The target is a SnoaL-like domain-containing protein.

Target sequence: MSDSQRLWTNYAACWSADPDERLAALGAVAVEDVAYRDPGTEVGGLTELAAYMAGFAGAFPGHRFRIDEVVEHHDRSLARWTQLGEQDEPALAGVSTALHRDGRLADITGFFLPA

Starting nanobody, numbered sequentially along its chain: QVQLQESGGGLVQAGGSLRLSCAASGRTFSTYFMGWYRQAPGKEREFVATILTENLIKYADSVKGRFTISRDNAKNTVYLQMNSLKPEDTAVYYCAARGYAPSGGPLTDPSSYKYWGQGTQVTVSS

Computed backbone of the complex, before any changes:
């Protein structure tokens, strides 16, 4: 498993992490001043991103993200992912890109892929 | 600017059906939850249904099995098929849209929706 694949897998797990563990887990994979964007939001820093992840957990109880594929070059990577429901049914698919800094995710952009 | 426009409301007998439409303009909503809330006189606005994709739909318990939400992203439109209507379904129905997660909390909380239509009256007579 590549370093980028491990980072993305651990990052994805933050979206369904226990609330009292989420911020620490996120800090292990993302820099303190991380930027995050998807079609619905733009947030900055570990605290804001962790709060956004908590909102996901509240909106989609029992859902999680699975990382399907990671590619990388230079200081950046792309992850293909699937949002899984409570019975592991696929609910949404997408891709996210990231810039890396100091071995962690620094600037994350997510896209939803239409069916 | 951005507009959500409901249509399809009216008067219907109990047991009957209606189909509501909500056409959005001024932006594309294909990556937004679009849904329906309703408000009866003297009551708070109540969640009815919301959809992002065919695999990401939520219904209020009171309408499950009777109402079906769907969307056509090419037309920027969301629909609510209402079957087996009851007098208790009488309300103004509002179309609403919000970003994916978590622009303001649970999908069932009206404060989490940024965009709203003007509403369409549904009256179910006994």
């Amino acid at each position: 498993m590549s370093d980028s694949q491990r980072l993305w897998t651990n990052y994805a797990a933050c979206w369904s992490a226990d609330p009292d563990e989420r911020l620490a887990a996120l800090g292990a994979v993302a820099v303190e001043d991380v930027a995050y964007r998807d079609p619905g939001t733009e947030v900055g820093g570990l605290t804001e991103l962790a709060a956004y992840m908590a909102g996901f957990a509240g909106a989609f109880p029992g859902h999680r993200f699975r990382i399907d594929e990671v590619v990388e070059h230079h200081d950046r990577s792309l992850a293909r992912w699937t949002q899984l429901g409570e019975q592991d049914e696929p609910a949404l698919a997408g891709v996210s890109t990231a810039l890396h800094r100091d071995g962690r995710l620094a600037d994350i952009t997510g896209f939803f892929l239409p069916a | 600017q951005v507009q959500l426009q409901e249509s399809g409301g009216g008067l219907v007998q109990a047991g009957g059906s209606l189909r509501l439409s909500c056409a959005a303009s001024g932006r594309t909503f294909s990556t937004y939850f679009m849904g329906w809330y309703r408000q009866a006189p003297g009551k708070e606005r109540e969640f009815v249904a919301t959809i992002l994709t065919e695999n990401l739909i939520k219904y209020a318990d009171s309408v499950k099995g009777r109402f079906t939400i769907s969307r056509d992203n090419a037309k920027n439109t969301v629909y609510l098929q209402m079957n087996s209507l009851k007098p208790e379904d009488t309300a103004v129905y509002y179309c609403a849209a919000r970003g994916y997660a978590p622009s303001g909390g649970p999908l069932t909380d009206p404060s989490s929706y940024k965009y709203w239509g003007q509403g369409t009256q549904v009256t179910v007579s006994s």

All structures and outcomes here are computed predictions about the interface, and none has been checked by experiment.

The first mutant carries Y100S in the binder's CDR3, and its predicted effect is negative. Serine keeps a hydroxyl group but gives up the aromatic ring and most of the reach of tyrosine. Neither sequence can be placed reliably on the target, so contacts cannot explain the result. The starting design remains the current lead.

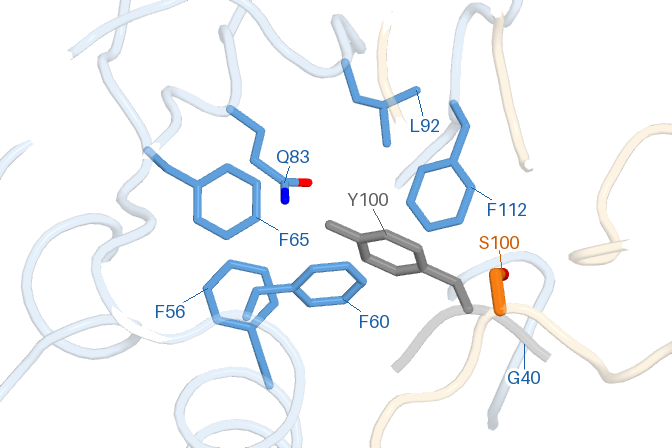
Y100S, with the old side chain in gray, the new one in orange, and target residues G40, F56, F60, F65, Q83, L92 and F112 in blue. In every panel, a dashed line is a polar contact in that particular model; the text follows the consensus of the predictions, so the two can differ.

S111E, further along CDR3, is predicted to be neutral. A small polar side chain becomes a longer, negatively charged one, and the binding mode stays as uncertain as before. The edit is not kept.

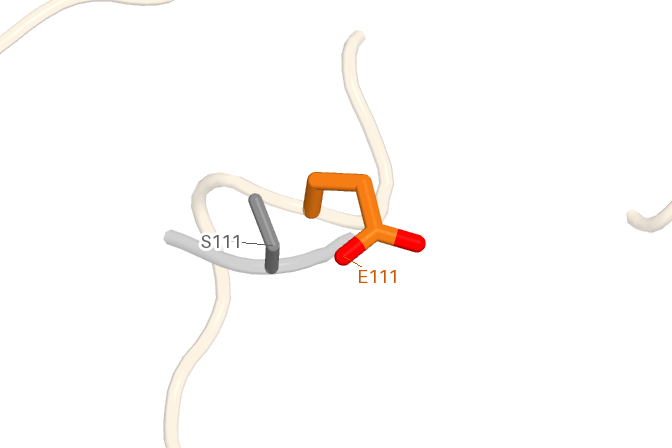
S111E, with no target residue near enough to be drawn.

With A101L in CDR3, the design ranks better. The binder now adopts a defined pose, in which L101 rests against the target's Y52, F56 and F60. Leucine offers these aromatic rings more nonpolar surface than alanine does, which plausibly helps settle the loop. This mutant becomes the current lead.

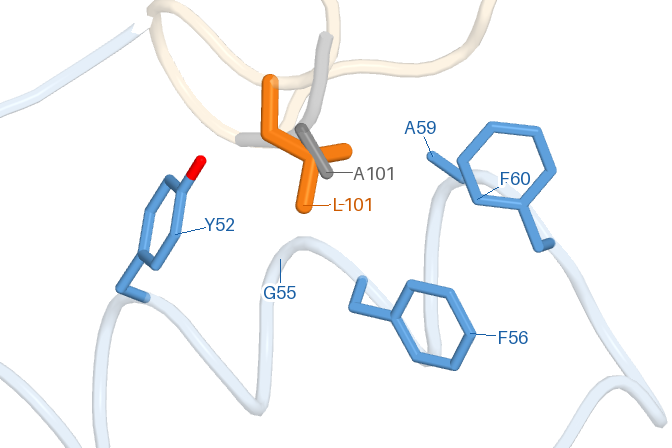
A101L beside target residues Y52, G55, F56, A59 and F60.

F33L, in CDR1, is predicted to be deleterious. In the current lead, F33 lies against the target's F60, and with leucine in its place the model no longer finds a dependable pose. The smaller aliphatic side chain may be unable to replace a contact between rings that this design relies on. F33 stays.

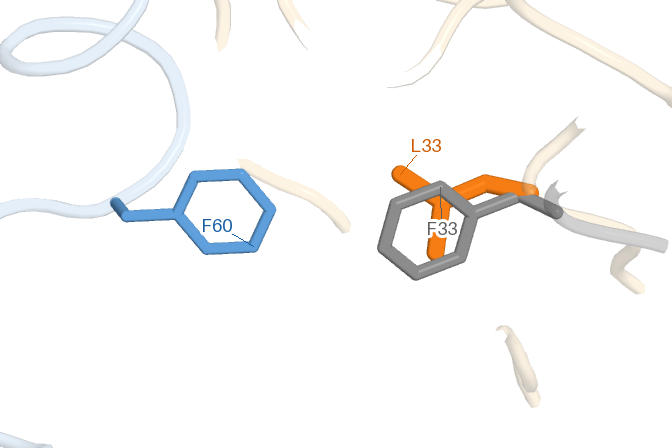
F33L and the target's F60.

The CDR2 edit T53I is predicted to be severely damaging. T53 forms a hydrogen bond to the backbone of the target's A91, whereas the mutant has no reliable placement. Isoleucine is branched like threonine, but it is larger and lacks the hydroxyl. Loss of the hydrogen bond is a likely cause, although the added bulk could contribute. The edit is dropped.

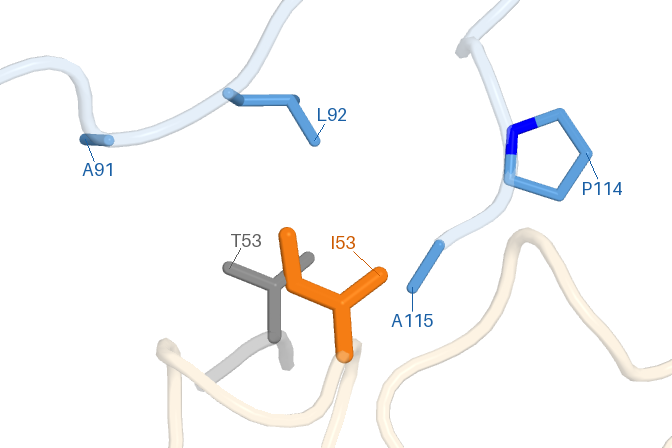
T53I near target residues A91, L92, P114 and A115.

Back in CDR3, Y100F ranks far worse than the current lead. Y100 sits among the target's F56, F60, L92 and F112 and makes a hydrogen bond to its Q83. Phenylalanine removes only the hydroxyl, yet the pose becomes uncertain. This suggests that a ring alone is not enough here: a polar group within a hydrophobic site, such as that of Q83, is costly to bury without a partner. Tyrosine is retained.

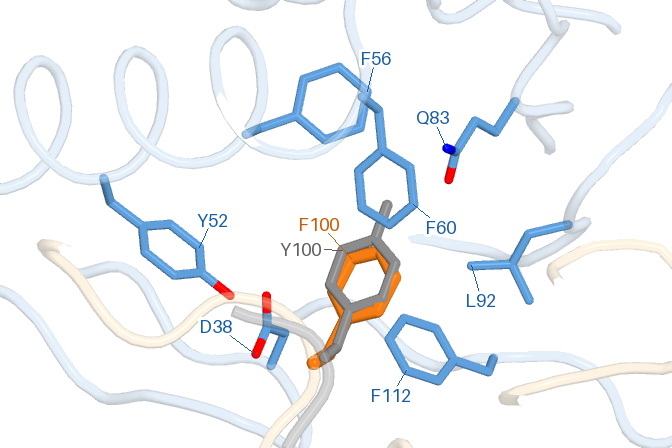
Y100F among target residues D38, Y52, F56, F60, Q83, L92 and F112.

For N55F in CDR2, the predicted effect is negative. N55 lies against the target's A91, and after the edit the binder has no well-defined position. A large nonpolar ring may fit poorly where a compact amide meets this stretch of the target, or it may disturb the CDR2 turn. The current lead is unchanged.

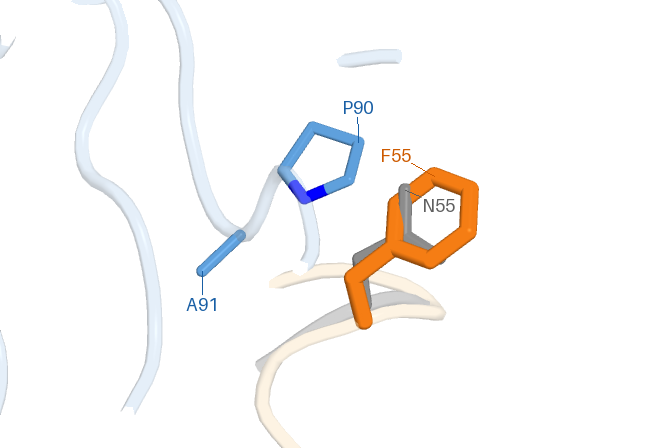
N55F next to the target's P90 and A91.

The next mutant combines L101A and P102N in CDR3, and it is superior by the score. A101 still touches the target's Y52 and F56 but does not reach F60, and the binder's L52 loses its packing against the target's L92. Meanwhile N102 makes a hydrogen bond to the backbone of the target's G40, where proline had no consistent contact.

Since L101A restores the original residue, this mutant differs from the starting design only by P102N, which therefore accounts for the gain over the start. Asparagine may help through its hydrogen bond or by freeing the backbone from proline's constraint. Whether alanine is preferable to leucine beside N102 is untested. Both edits go into the current lead.

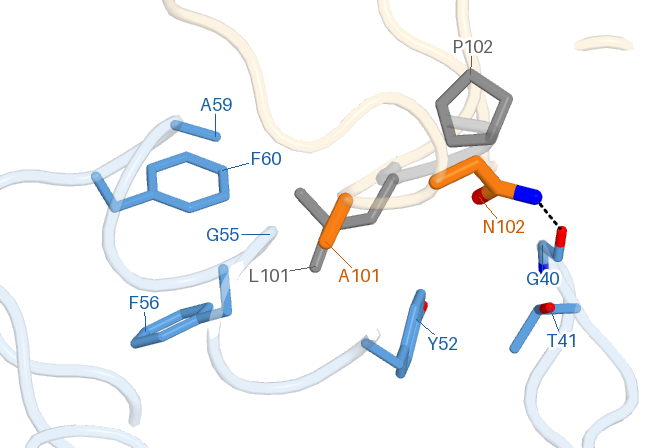
L101A and P102N with target residues G40, T41, Y52, G55, F56, A59 and F60.

A101F is predicted to be strongly deleterious. The methyl group of A101 fits against the target's Y52 and F56, but with phenylalanine the complex cannot be modelled with confidence. Leucine was accommodated here earlier, so the likely difficulty is the size and rigidity of the ring, at least in a loop containing N102. Alanine stays.

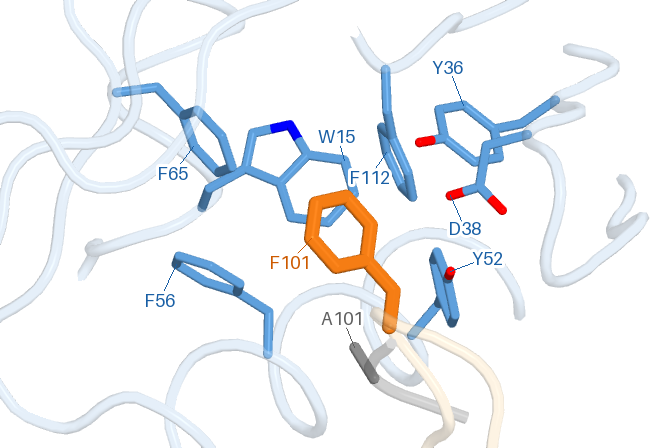
A101F with target residues W15, Y36, D38, Y52, F56, F65 and F112.

In CDR2, L56W is inferior by the score. L56 spans the target's F60 and A91, while tryptophan keeps only the contact with F60. The binder's N55 also comes away from A91, although its L52 regains packing against the target's L92. The bulky indole appears to shift CDR2 away from A91, and the edit is discarded.

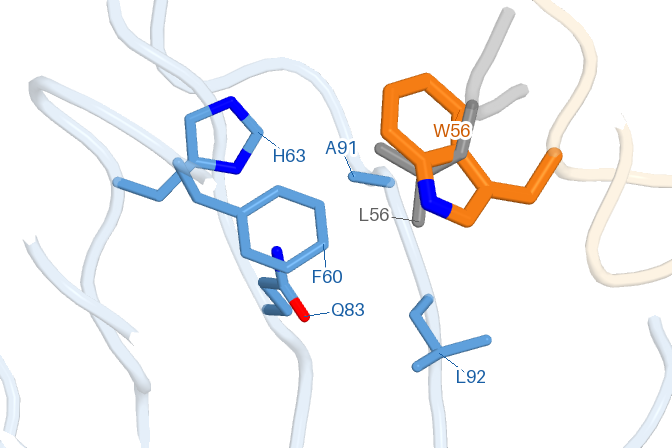
L56W beside target residues F60, H63, Q83, A91 and L92.

Pairing E54M in CDR2 with A101M in CDR3 gives a mutant that ranks worse. E54 only grazes the target's A115, and M54 finds no lasting partner. M101 keeps the contacts with the target's Y52 and F56 and extends to W15, but the binder's Y100 loses its packing against F56. The long methionine may be competing with its neighbour for space, though the effects of the two edits cannot be separated. Neither is kept.

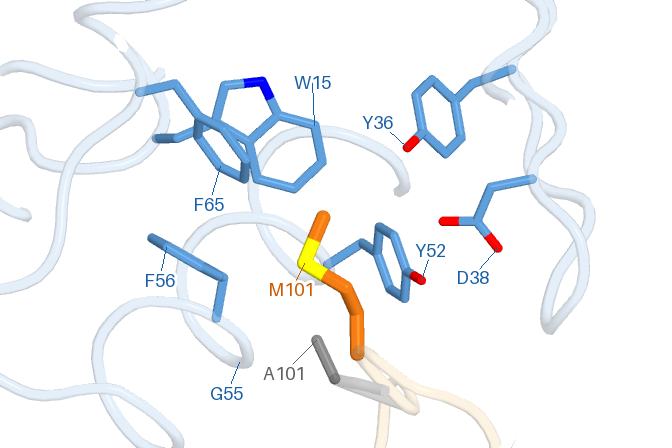
A101M with target residues W15, Y36, D38, Y52, G55, F56 and F65.

G105I, in CDR3, is predicted to be damaging. Glycine and isoleucine both make only marginal contact with the target's A59, so the contacts do not account for the difference. One possibility is that the loop needs a backbone conformation that glycine adopts more easily. G105 is retained.

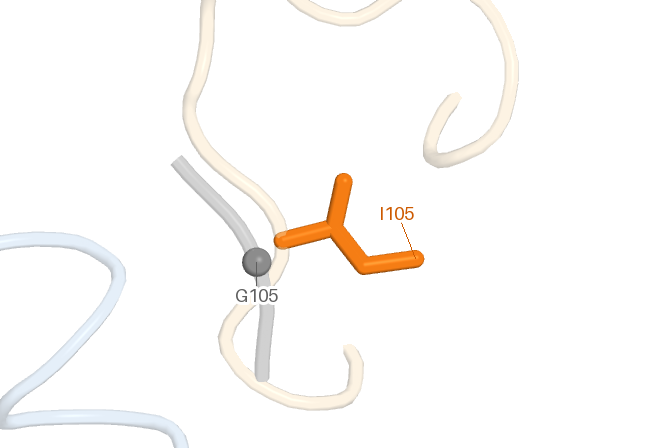
G105I, with no target residue close enough to show.

Y100W in CDR3 is predicted to be beneficial. Like tyrosine, tryptophan lies against the target's F56, F60, L92 and F112 and forms a hydrogen bond to Q83, and it also reaches the target's W15, Y52 and F65. The indole seems to fill the aromatic pocket more completely while its NH supplies a polar partner. That reading fits the earlier mutants, since serine lacks the ring and phenylalanine lacks the donor. The current lead now carries W100.

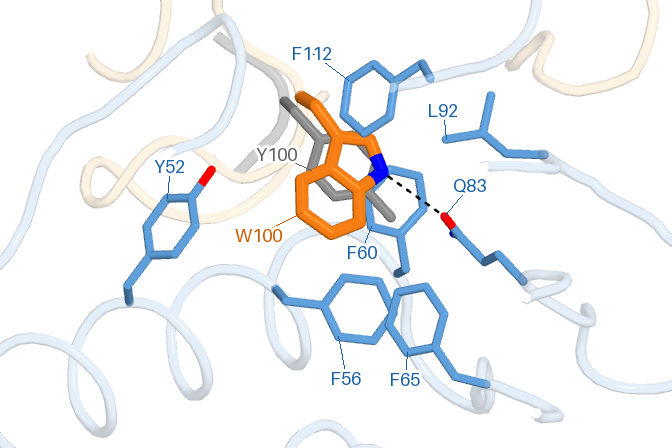
Y100W among target residues Y52, F56, F60, F65, Q83, L92 and F112.

Together, the CDR3 edits N102R and G105T have a negative predicted effect. In the model of the current lead, N102 has no persistent contact, so its bond to the target's G40 is evidently not a constant feature. Arginine gains no contact either, and T105 just brushes the target's A59, as glycine does. The contacts leave the result unexplained, and either edit could be altering the shape of the loop. Both are dropped.

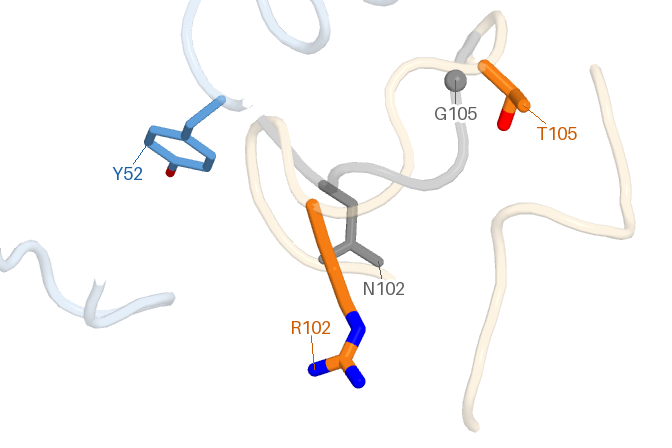
N102R and G105T with the target's Y52.

A mutant with F33L in CDR1 and L52F in CDR2 is predicted to be advantageous. The binder's L52 hardly reaches the target's L92, whereas F52 sits against both L92 and F112. L33 keeps only a trace of the contact that F33 made with the target's F60. Elsewhere, the binder's E54 settles against the target's A115, and its T31 loses contact with F112.

F33L alone ranked worse in an earlier design, so it is tempting to credit the new ring at position 52. However, CDR3 has changed since then and L52F has not been tried alone, so the gain belongs to the pair. Both edits are carried forward.

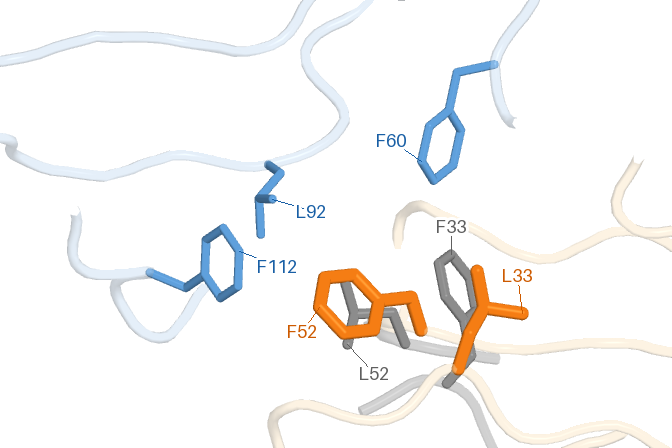
L52F and F33L with target residues F60, L92 and F112.

L56F in CDR2 ranks worse than the current lead. Phenylalanine keeps leucine's contacts with the target's F60 and A91 and adds H63, but the binder's N55 loses its hold on A91. The same loss accompanied L56W, which suggests that an aromatic ring here displaces the neighbouring residue. Touching more of the target does not by itself improve a design, and leucine stays.

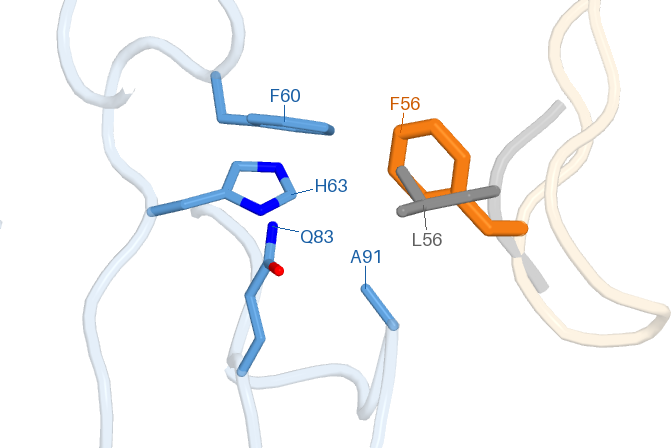
L56F beside target residues F60, H63, Q83 and A91.

Combining F52Y in CDR2 with A101V in CDR3 makes the design far inferior by the score. The new tyrosine still meets the target's L92 and F112, and valine adds the target's G55 to the contacts with its Y52 and F56. The losses lie nearby: the binder's E54 leaves A115, and N102 loses the hydrogen bond to the target's G40 that is present again in the current lead. An added hydroxyl against a nonpolar patch, or a branched side chain in a tight space, could each shift a loop, and this mutant cannot distinguish them. Neither edit is adopted.

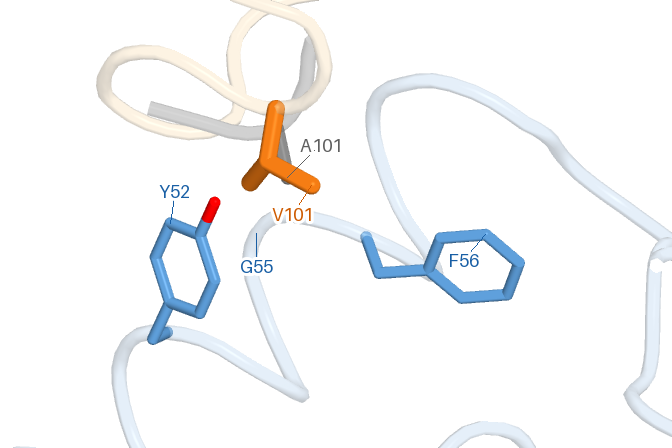
A101V against target residues Y52, G55 and F56.

The best design overall carries F33L, L52F, Y100W and P102N. It ranks far better than the start, although its predicted interface is only moderately confident.

Final sequence: QVQLQESGGGLVQAGGSLRLSCAASGRTFSTYLMGWYRQAPGKEREFVATIFTENLIKYADSVKGRFTISRDNAKNTVYLQMNSLKPEDTAVYYCAARGWANSGGPLTDPSSYKYWGQGTQVTVSS

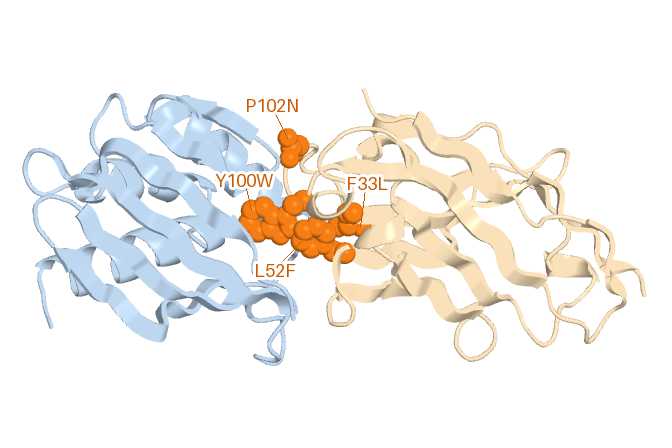
The whole final complex, with the target in pale blue, the binder in pale orange and the side chains that differ from the start as orange spheres.

Against this target, the predictions favor a large aromatic side chain that can also donate a hydrogen bond at binder position 100. Tryptophan serves best among those tried, occupying the pocket lined by the target's W15, Y52, F56, F60, F65, L92 and F112 while pairing with Q83. Beside it, the favored combination is a small A101 against the target's Y52 and F56 and a polar N102 within reach of the G40 backbone.

CDR2 carries much of the remaining modelled interface. The predictions favor F52, introduced together with L33, against the target's L92 and F112. They also favor a hydrogen-bonding T53, a compact N55 and an aliphatic L56 around the target's A91. The binder's T31, E54 and L107 add contacts with the target's P39, A115 and F60, respectively.

The predictions disfavor removing the hydrogen-bonding groups at binder positions 53 and 100, placing aromatic rings at 55, 56 or 101, and replacing G105 with a branched residue. Added bulk appears useful where it fills available hydrophobic space, and it is often costly where neighbouring residues lose their own contacts.